# Fitting an antibody to a Bacillaceae biotin-lipoyl like domain

A phenylalanine sits on a short helix near the end of the target chain, and the starting antibody gathered several heavy-chain side chains around its ring. Nearby loops offer a tryptophan and a glutamate, and the strands add more acidic residues. The target is a membrane fusion protein biotin-lipoyl like domain-containing protein from Bacillaceae, possibly just one domain of it.

Target sequence: MYFDVVLSPFYGEIERVSIKGESRIYEWEPLFTIKTADGMVKTIQTGISGEIQSLEVQEGDQVIPGMVLAYVKEDLFATGTE

Starting antibody Fv: VH: QVQLQQSDAELVKPGASVKISCKASGYDFTRTAIHWVKQKPEQGLEWIGYINAVLDTIKYNEKFKGKATLTADKSSSTAYMQLNSLTSEDSAVYFCKMGSRFYWGQGTTLTVSS VL: DIVMTQSQKFMSTSLGNRVSVTCKASQNIYNRVAWFQQKPGQSPKTLIYSASNRFSGVPDRFTGSGSGTDFTLTINNVQSEDLAEYFCQQSYSGTLTFGGGTKLEIK

Here is the predicted structure of the unmutated complex.
């Protein structure tokens, strides 16, 4: 079973979580917003599609670059297309 | 098995338009975006853009805005790329690909000849 | 844009040898690199995703390594069918960019 991660690229505070645990995500879907120290709001997206296995953050949490925001069971089409 | 079947090679005149199709089978068309890539001999690979048919979102490489138009038909699991105002610079092999990392179509050769 | 640089355009080797194809990203892209093989006259084929994960059906003599900005595709025990061009690709941003490619010749 393959898990991949959604990472924060920024320092900041999670402003909005647009996904739920055990929900499906689509490639380049907006997943989170992060408010950075300068007041900018940054949208987090990923090129991974699949199902959220665990959501590691909630609104208000502080995050740093490289921090895992969610674990995803990635769609691995060779294993799911038989 | 996952398969991306592209439409046949095209030979067209400058100024024309062409619409290349990419039919997906063996997977749920709605799970990933369909990306399009241009390959010219000796010039490598250029990303054109993607379309996500579920989210109704499209992103283009700036170089291809106005040149390429991406559409998709969920009911037929087919993505399309239309190329407009063709010139010899558009002669290339065009690939669709499933998501950012996985499967490629077989390619569609476009030849724009005067 | 995130620039992916493959500094070697051509490499030549003999059967059974080990070769390494390198790729540099212009910024930290963590593990968001894929490697593709394109044999003459064919479409690209995915070898490695997420920097080090071998895609289904890919022989174990192909390995990927690296993180951050420096990535390597290693081909052990090179076979005649490995005559191909090899590309890296980033998928960290909302765009895809490709390395310029490395052509592997087998003597």
């Amino acid at each position: 079973m393959y898990f991949d991660v959604v990472l924060s690229p920024f320092y900041g505070e999670i402003e909005r979580v647009s996904i739920k645990g055990e929900s499906r995500i689509y490639e380049w879907e907006p997943l989170f917003t992060i408010k950075t120290a300068d007041g900018m709001v940054k949208t987090i997206q990923t090129g991974i599609s699949g199902e959220i296995q665990s959501l590691e953050v909630q609104e208000g949490d502080q995050v740093i670059p490289g921090m895992v925001l969610a674990y995803v069971k990635e769609d691995l089409f060779a294993t799911g297309t038989e | 098995q996952v398969q991306l079947q592209q439409s046949d090679a095209e030979l067209v005149k400058p100024g024309a338009s062409v619409k290349i199709s990419c039919k997906a089978s063996g997977y749920d068309f709605t799970r990933t975006a369909i990306h399009w890539v241009k390959q010219k001999p000796e010039q490598g690979l250029e990303w054109i853009g993607y379309i996500n048919a579920v989210l109704d979102t499209i992103k283009y490489n700036e170089k291809f805005k106005g040149k390429a138009t991406l559409t998709a038909d969920k009911s037929s699991s087919t993505a399309y790329m239309q190329l407009n105002s063709l010139t010899s610079e558009d002669s290339a092999v065009y690939f669709c690909k499933m998501g950012s990392r996985f499967y490629w179509g077989q390619g569609t050769t476009l030849t724009v000849s005067s | 844009d995130i620039v992916m640089t493959q500094s070697q355009k051509f490499m030549s080797t003999s059967l059974g040898n080990r070769v390494s194809v390198t790729c540099k990203a212009s910024q930290n892209i963590y593990n968001r690199v894929a490697w593709f093989q394109q044999k003459p006259g064919q479409s690209p084929k995915t070898l490695i995703y997420s920097a080090s994960n071998r895609f289904s059906g890919v022989p174990d003599r192909f390995t990927g390594s690296g993180s951050g900005t420096d990535f390597t595709l290693t081909i052990n025990n090179v076979q005649s069918e490995d005559l191909a061009e090899y590309f890296c690709q980033q998928s960290y941003s909302g765009t895809l960019t490709f390395g310029g490619g490395t052509k592997l010749e087998i003597k």

Every structure and outcome here was computed, so statements about affinity are predictions that no experiment has checked. Antibody residues are marked VH or VL and numbered sequentially along each chain, and residues without a chain label belong to the target. Each candidate was made from, and compared with, the best design so far, called the working design.

## Candidate 1: VL Tyr30 to Phe

Mutating VL Tyr30 to Phe, in CDR-L1, was expected to leave affinity about the same. Tyrosine lay against the target's Leu7 and Gly66, and phenylalanine did likewise. The ring apparently supplied the contact, with little help from the hydroxyl. The starting antibody remained the working design.

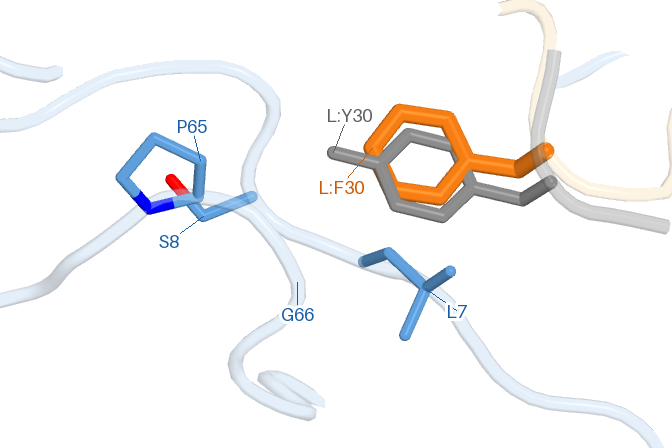
VL Tyr30 to Phe beside Leu7 and Gly66, with the old side chain in gray, the new one in orange and target residues in blue. In every panel, a dashed line is a polar contact in that particular model; the text goes by what most predictions agree on, which may be fewer bonds.

## Candidate 2: VL Ser56 to Gly

VL Ser56 to Gly, in CDR-L2, made no real difference to predicted affinity. Serine only grazed Ala78 on the target's helix, and glycine brushed Thr79 and Gly80 instead. Elsewhere, VH Arg31 stopped resting against Arg24. There seemed to be little for this serine to lose, and the mutation was not kept.

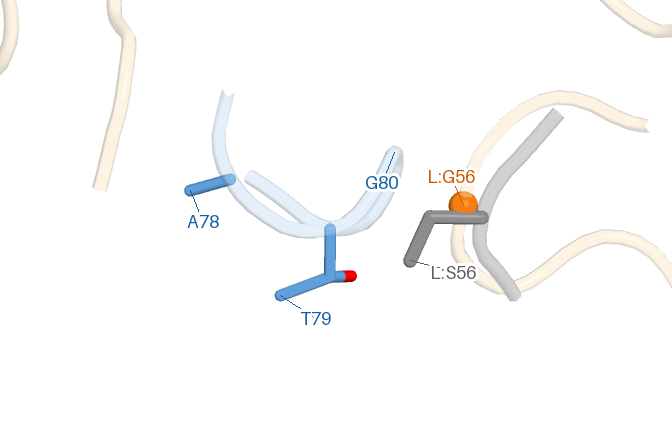
VL Ser56 to Gly near the target's Ala78, Thr79 and Gly80.

## Candidate 3: VH Met98 to Trp

With VH Met98 changed to Trp in CDR-H3, affinity was expected to hold steady. Methionine had packed against Phe77, whereas the larger, stiffer tryptophan hardly reached it. VH Ser100 gained a hydrogen bond to Glu27, and VH Arg31 lost its packing with Arg24. Extra bulk had bought no closer fit, and methionine stayed.

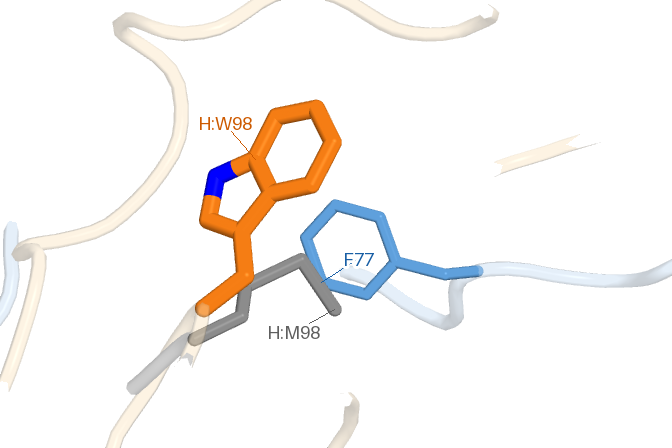
VH Met98 to Trp next to the target's Phe77.

## Candidate 4: VL Gly94 to Asn

The CDR-L3 mutation VL Gly94 to Asn was expected to enhance affinity. Glycine, with no side chain, made only glancing contact with Trp28, while asparagine settled against it. A small, flat amide can cover part of an aromatic ring without adding a greasy surface.

VH Ser100 also gained a hydrogen bond to Glu27. That bond had appeared in candidate 3 with no net benefit, which makes the Trp28 contact the likelier explanation. This candidate became the working design.

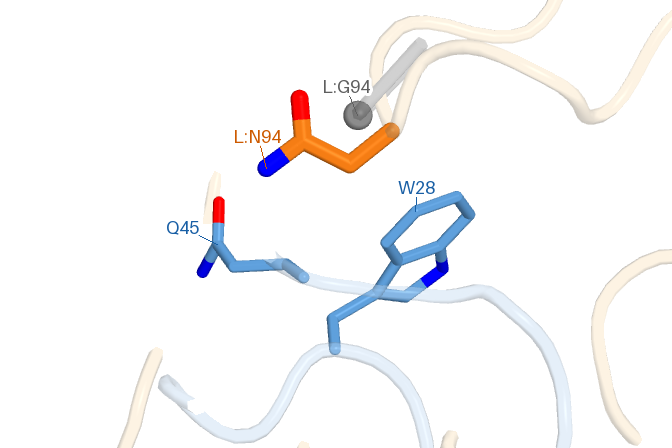
VL Gly94 to Asn with the target's Trp28 and Gln45.

## Candidate 5: VH Gly99 to Thr

Predicted affinity scarcely moved when VH Gly99, in CDR-H3, became Thr. Glycine skimmed Glu27, and threonine skimmed both Glu27 and Phe77 without engaging either. VH Arg31 lost its backbone hydrogen bond to Ser49. A small side chain seemed tolerable here but added nothing, so glycine was retained.

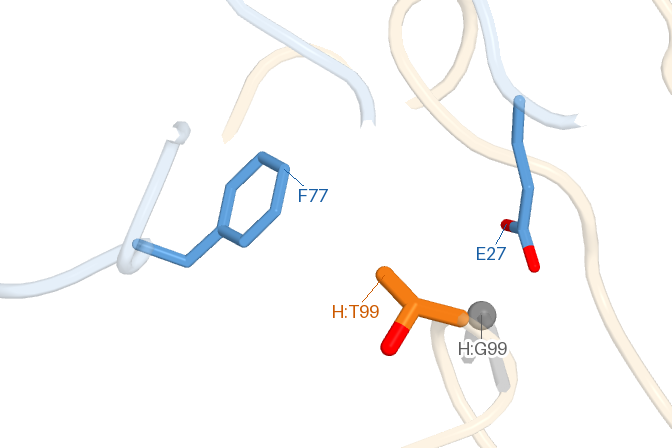
VH Gly99 to Thr near the target's Glu27 and Phe77.

## Candidate 6: VL Tyr30 to Phe and VL Ser91 to Trp

Together, VL Tyr30 to Phe and VL Ser91 to Trp were expected to enhance affinity. VL Phe30 preserved the packing on Leu7 and Gly66. In CDR-L3, serine had just brushed Trp28, but tryptophan reached a different patch and lay against Gly47 and Ile48. VL Phe55 also came into contact with Ala78.

A target glycine leaves room for a broad ring to approach the backbone, and the neighboring isoleucine offers a nonpolar partner. Since VL Tyr30 to Phe had been neutral alone in the starting antibody, tryptophan probably supplied the gain, although it was never tested alone. Both mutations entered the working design.

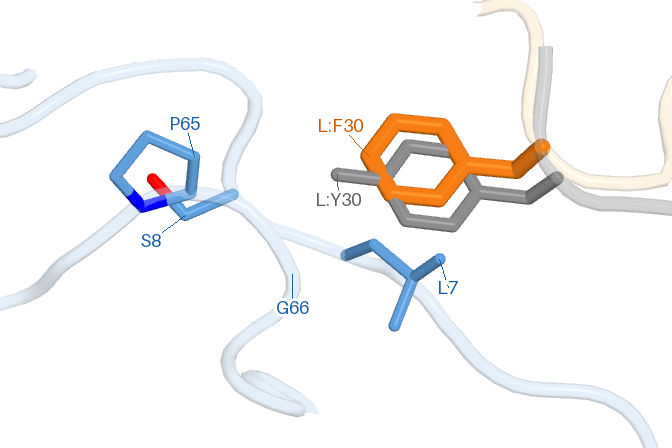
VL Tyr30 to Phe, one mutation of this pair, beside the target's Leu7 and Gly66.

## Candidate 7: VL Arg32 to Tyr

Replacing VL Arg32 with Tyr in CDR-L1 was expected to reduce affinity. Arginine formed a salt bridge with Asp4 and a hydrogen bond to the backbone of Val5. Tyrosine kept the hydrogen bond but, being uncharged, could not keep the salt bridge. This points to the positive charge as the valuable feature opposite this acidic strand, and arginine stayed.

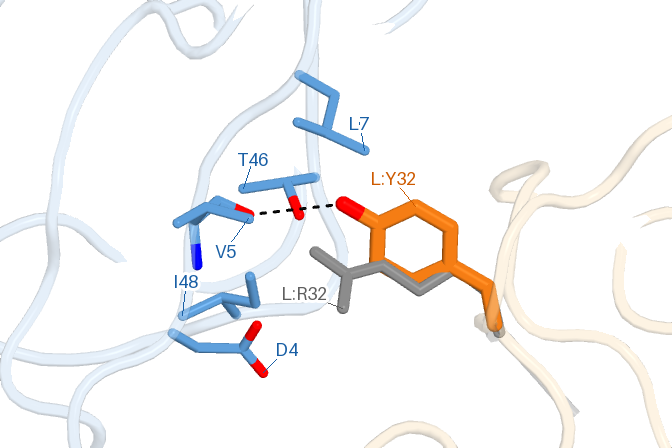
VL Arg32 to Tyr facing the target's Asp4 and Val5.

## Candidate 8: VL Ser56 to Gly

Tried on the current working design, VL Ser56 to Gly again left expected affinity essentially unchanged. By now serine packed against Ala78 and Thr79, and its backbone was hydrogen bonded to that of Ala78. Glycine gave up the packing but held the backbone bond, which needs no side chain. The packing therefore seemed to count for little. The working design did not change.

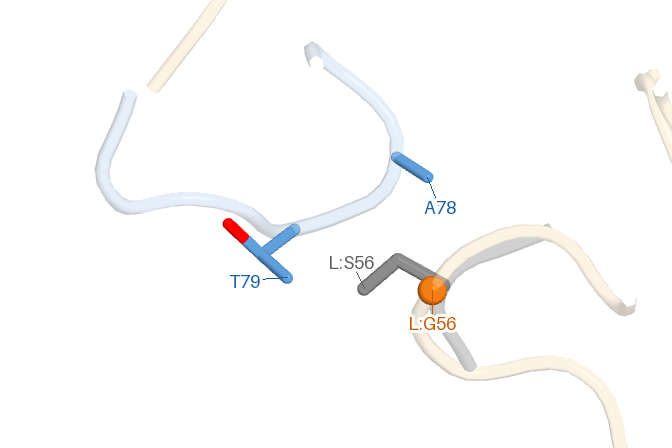
VL Ser56 to Gly alongside the target's Ala78 and Thr79.

## Candidate 9: VH Arg31 to Tyr and VH Phe102 to Ile

The pairing of VH Arg31 to Tyr with VH Phe102 to Ile was predicted to be about neutral for affinity. In CDR-H1, arginine had formed salt bridges with Asp75 and Glu82 and touched Phe77, but it also sat against the like-charged Arg24. Tyrosine removed both attraction and repulsion, packing on Arg24 and Asp75 and retaining the backbone bond to Ser49. In CDR-H3, isoleucine took over the contact with Phe77.

The surroundings shifted too. VH Thr32 and VH Met98 left Phe77, VH Tyr27 and VH Met98 met Leu76, and VH Ser100 traded a hydrogen bond to Glu27 for one to the Gly47 backbone. Gains and losses may have canceled, and neither mutation was adopted.

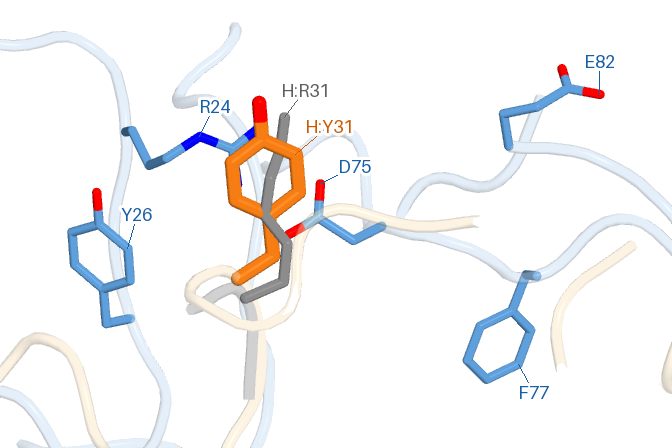
VH Arg31 to Tyr among the target's Arg24, Asp75, Phe77 and Glu82.

## Candidate 10: VH Asp28 to Glu and VH Leu55 to Thr

No appreciable change in affinity was expected from VH Asp28 to Glu combined with VH Leu55 to Thr. The CDR-H1 aspartate had been at the fringe of Glu82, and glutamate made no lasting contact. In CDR-H2, leucine spanned Tyr26 and Glu29, while the shorter threonine reached only Tyr26. The lost contacts looked dispensable, and the pair was set aside.

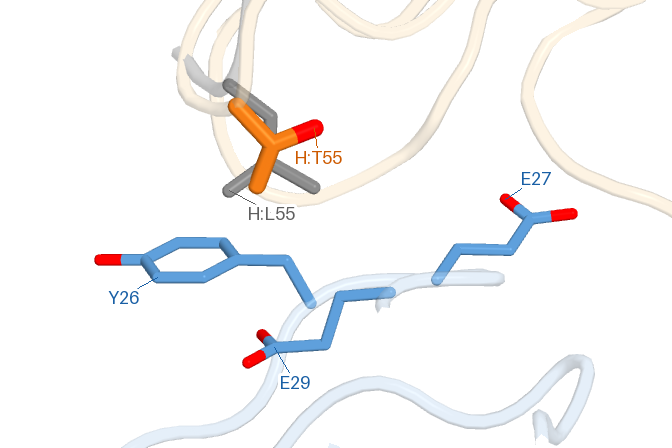
VH Leu55 to Thr near the target's Tyr26 and Glu29.

## Candidate 11: VH Ala33 to His and VL Asn53 to Ile

VH Ala33 to His, made along with VL Asn53 to Ile, was expected to reduce affinity. Neither residue at VL position 53, in CDR-L2, held a steady contact with the target. In CDR-H1, histidine kept alanine's backbone hydrogen bond to Glu27, packed against that residue and bonded to its backbone as well.

However, VH His35 and VH Asn52 lost their own bonds to Glu27, and VH Arg31 moved from Phe77 toward Asp75. A new salt bridge from VH Arg101 to Asp4 and contact between VL Phe30 and Pro65 evidently did not compensate. Histidine may have crowded its neighbors, though an effect of the isoleucine cannot be excluded. Both mutations were dropped.

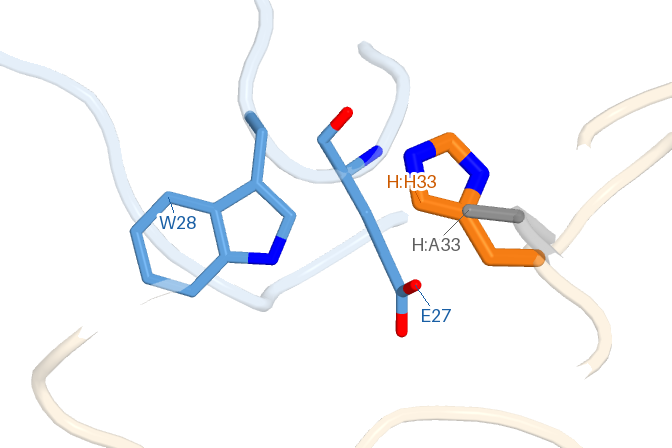
VH Ala33 to His beside the target's Glu27 and Trp28.

## Candidate 12: VH Gly99 to Arg

A large reduction in affinity was expected for VH Gly99 to Arg. Where glycine had only skimmed Glu27, arginine reached out to form a salt bridge with Glu74. Meanwhile VH Arg31, VH Thr32 and VH Met98 all lost their packing against Phe77.

Threonine had been tolerated here, so the long, charged side chain probably disturbed the fit around the helix. Similar Phe77 contacts were lost without penalty in candidate 9, but there new contacts with Leu76 may have made up for them. Glycine remained.

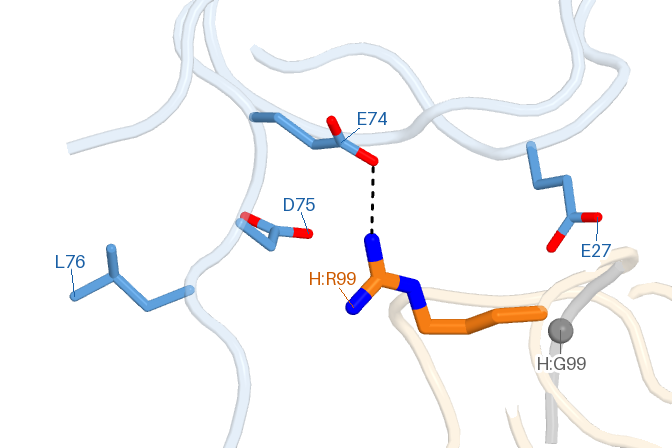
VH Gly99 to Arg with the target's Glu27, Glu74, Asp75 and Leu76.

## Candidate 13: VH Tyr50 to Arg and VL Tyr92 to Phe

Expected affinity stayed level with VH Tyr50 to Arg and VL Tyr92 to Phe. In CDR-H2, arginine lay against Trp28 as tyrosine had, plausibly because its flat, charged tip also suits an aromatic ring. In CDR-L3, tyrosine had grazed Pro9 and Trp28, and phenylalanine packed more closely on Pro9. VH Phe102 also picked up Ala78. These added contacts brought no clear benefit, and neither mutation was carried forward.

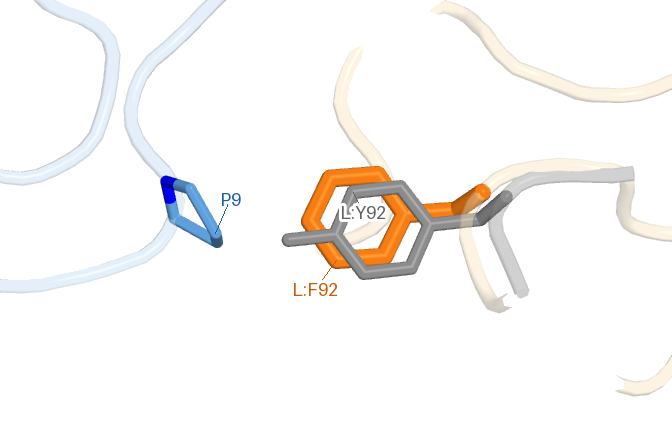
VL Tyr92 to Phe next to the target's Pro9.

## Candidate 14: VH Asn52 to Val

Changing VH Asn52 to Val in CDR-H2 was expected to reduce affinity sharply. The asparagine amide had hydrogen bonded to the backbone of Glu27. Valine, whose side chain cannot form such a bond, made only faint contact with Tyr26 and Glu27. The target's backbone was probably left without a polar partner and with little packing in return. Asparagine was kept.

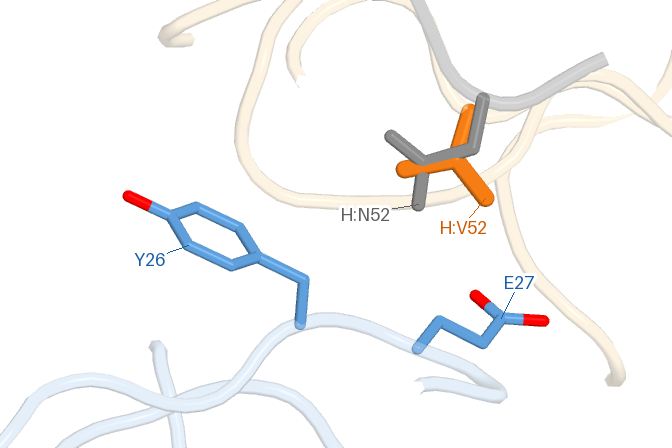
VH Asn52 to Val near the target's Tyr26 and Glu27.

## Candidate 15: VH Asn52 to Arg and VL Ser56 to Asp

The combination of VH Asn52 to Arg and VL Ser56 to Asp was expected to reduce affinity. Arginine maintained the hydrogen bond to the Glu27 backbone and packed against Glu29, which VH Leu55 no longer touched. Aspartate still rested on Ala78 but lost both the Thr79 contact and the backbone hydrogen bond that even glycine had preserved.

Either the bulk of arginine or the changes at VL position 56 could be responsible, and the contacts do not separate them. The working design stood.

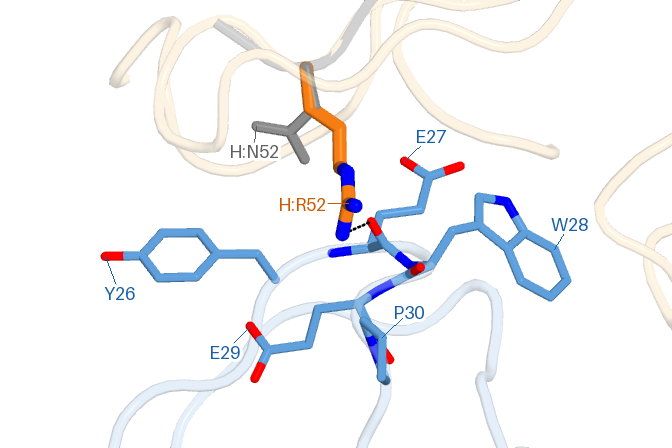
VH Asn52 to Arg along the target's loop from Tyr26 to Pro30.

## The final design

The best design overall was candidate 6, carrying VL Tyr30 to Phe, VL Ser91 to Trp and VL Gly94 to Asn with an unchanged VH. It was expected to enhance affinity greatly over the starting antibody, although confidence in its modelled interface was only moderate.

Final antibody Fv: VH: QVQLQQSDAELVKPGASVKISCKASGYDFTRTAIHWVKQKPEQGLEWIGYINAVLDTIKYNEKFKGKATLTADKSSSTAYMQLNSLTSEDSAVYFCKMGSRFYWGQGTTLTVSS VL: DIVMTQSQKFMSTSLGNRVSVTCKASQNIFNRVAWFQQKPGQSPKTLIYSASNRFSGVPDRFTGSGSGTDFTLTINNVQSEDLAEYFCQQWYSNTLTFGGGTKLEIK

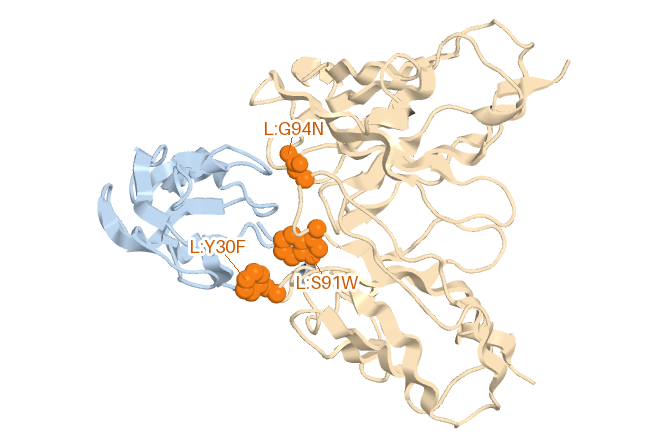
The final complex, with the target in pale blue, the antibody in pale orange and the side chains that differ from the start as orange spheres.

## What this target wants from a binder

The predictions favored a heavy chain that surrounds Phe77, using VH Tyr27, Arg31, Thr32, Met98 and Phe102, and gives Glu27 polar partners through the VH Ala33 backbone, VH His35, VH Asn52 and VH Ser100. A compact hydrogen-bonding side chain at VH position 52 looked especially important. Small residues at VH position 99, and probably VH position 33, seemed to leave room for these contacts.

On the light chain, the predictions favored a positive charge at VL position 32 for Asp4 and either aromatic ring at VL position 30 for Leu7 and Gly66. The gains came where CDR-L3 had scarcely reached the target, with asparagine at VL position 94 against Trp28 and, most likely, tryptophan at VL position 91 over Gly47 and Ile48.

The changes to avoid, by these predictions, were removing the charge opposite Asp4, placing a nonpolar side chain against the Glu27 backbone, and forcing a long residue into VH position 99, even when it offers a new salt bridge.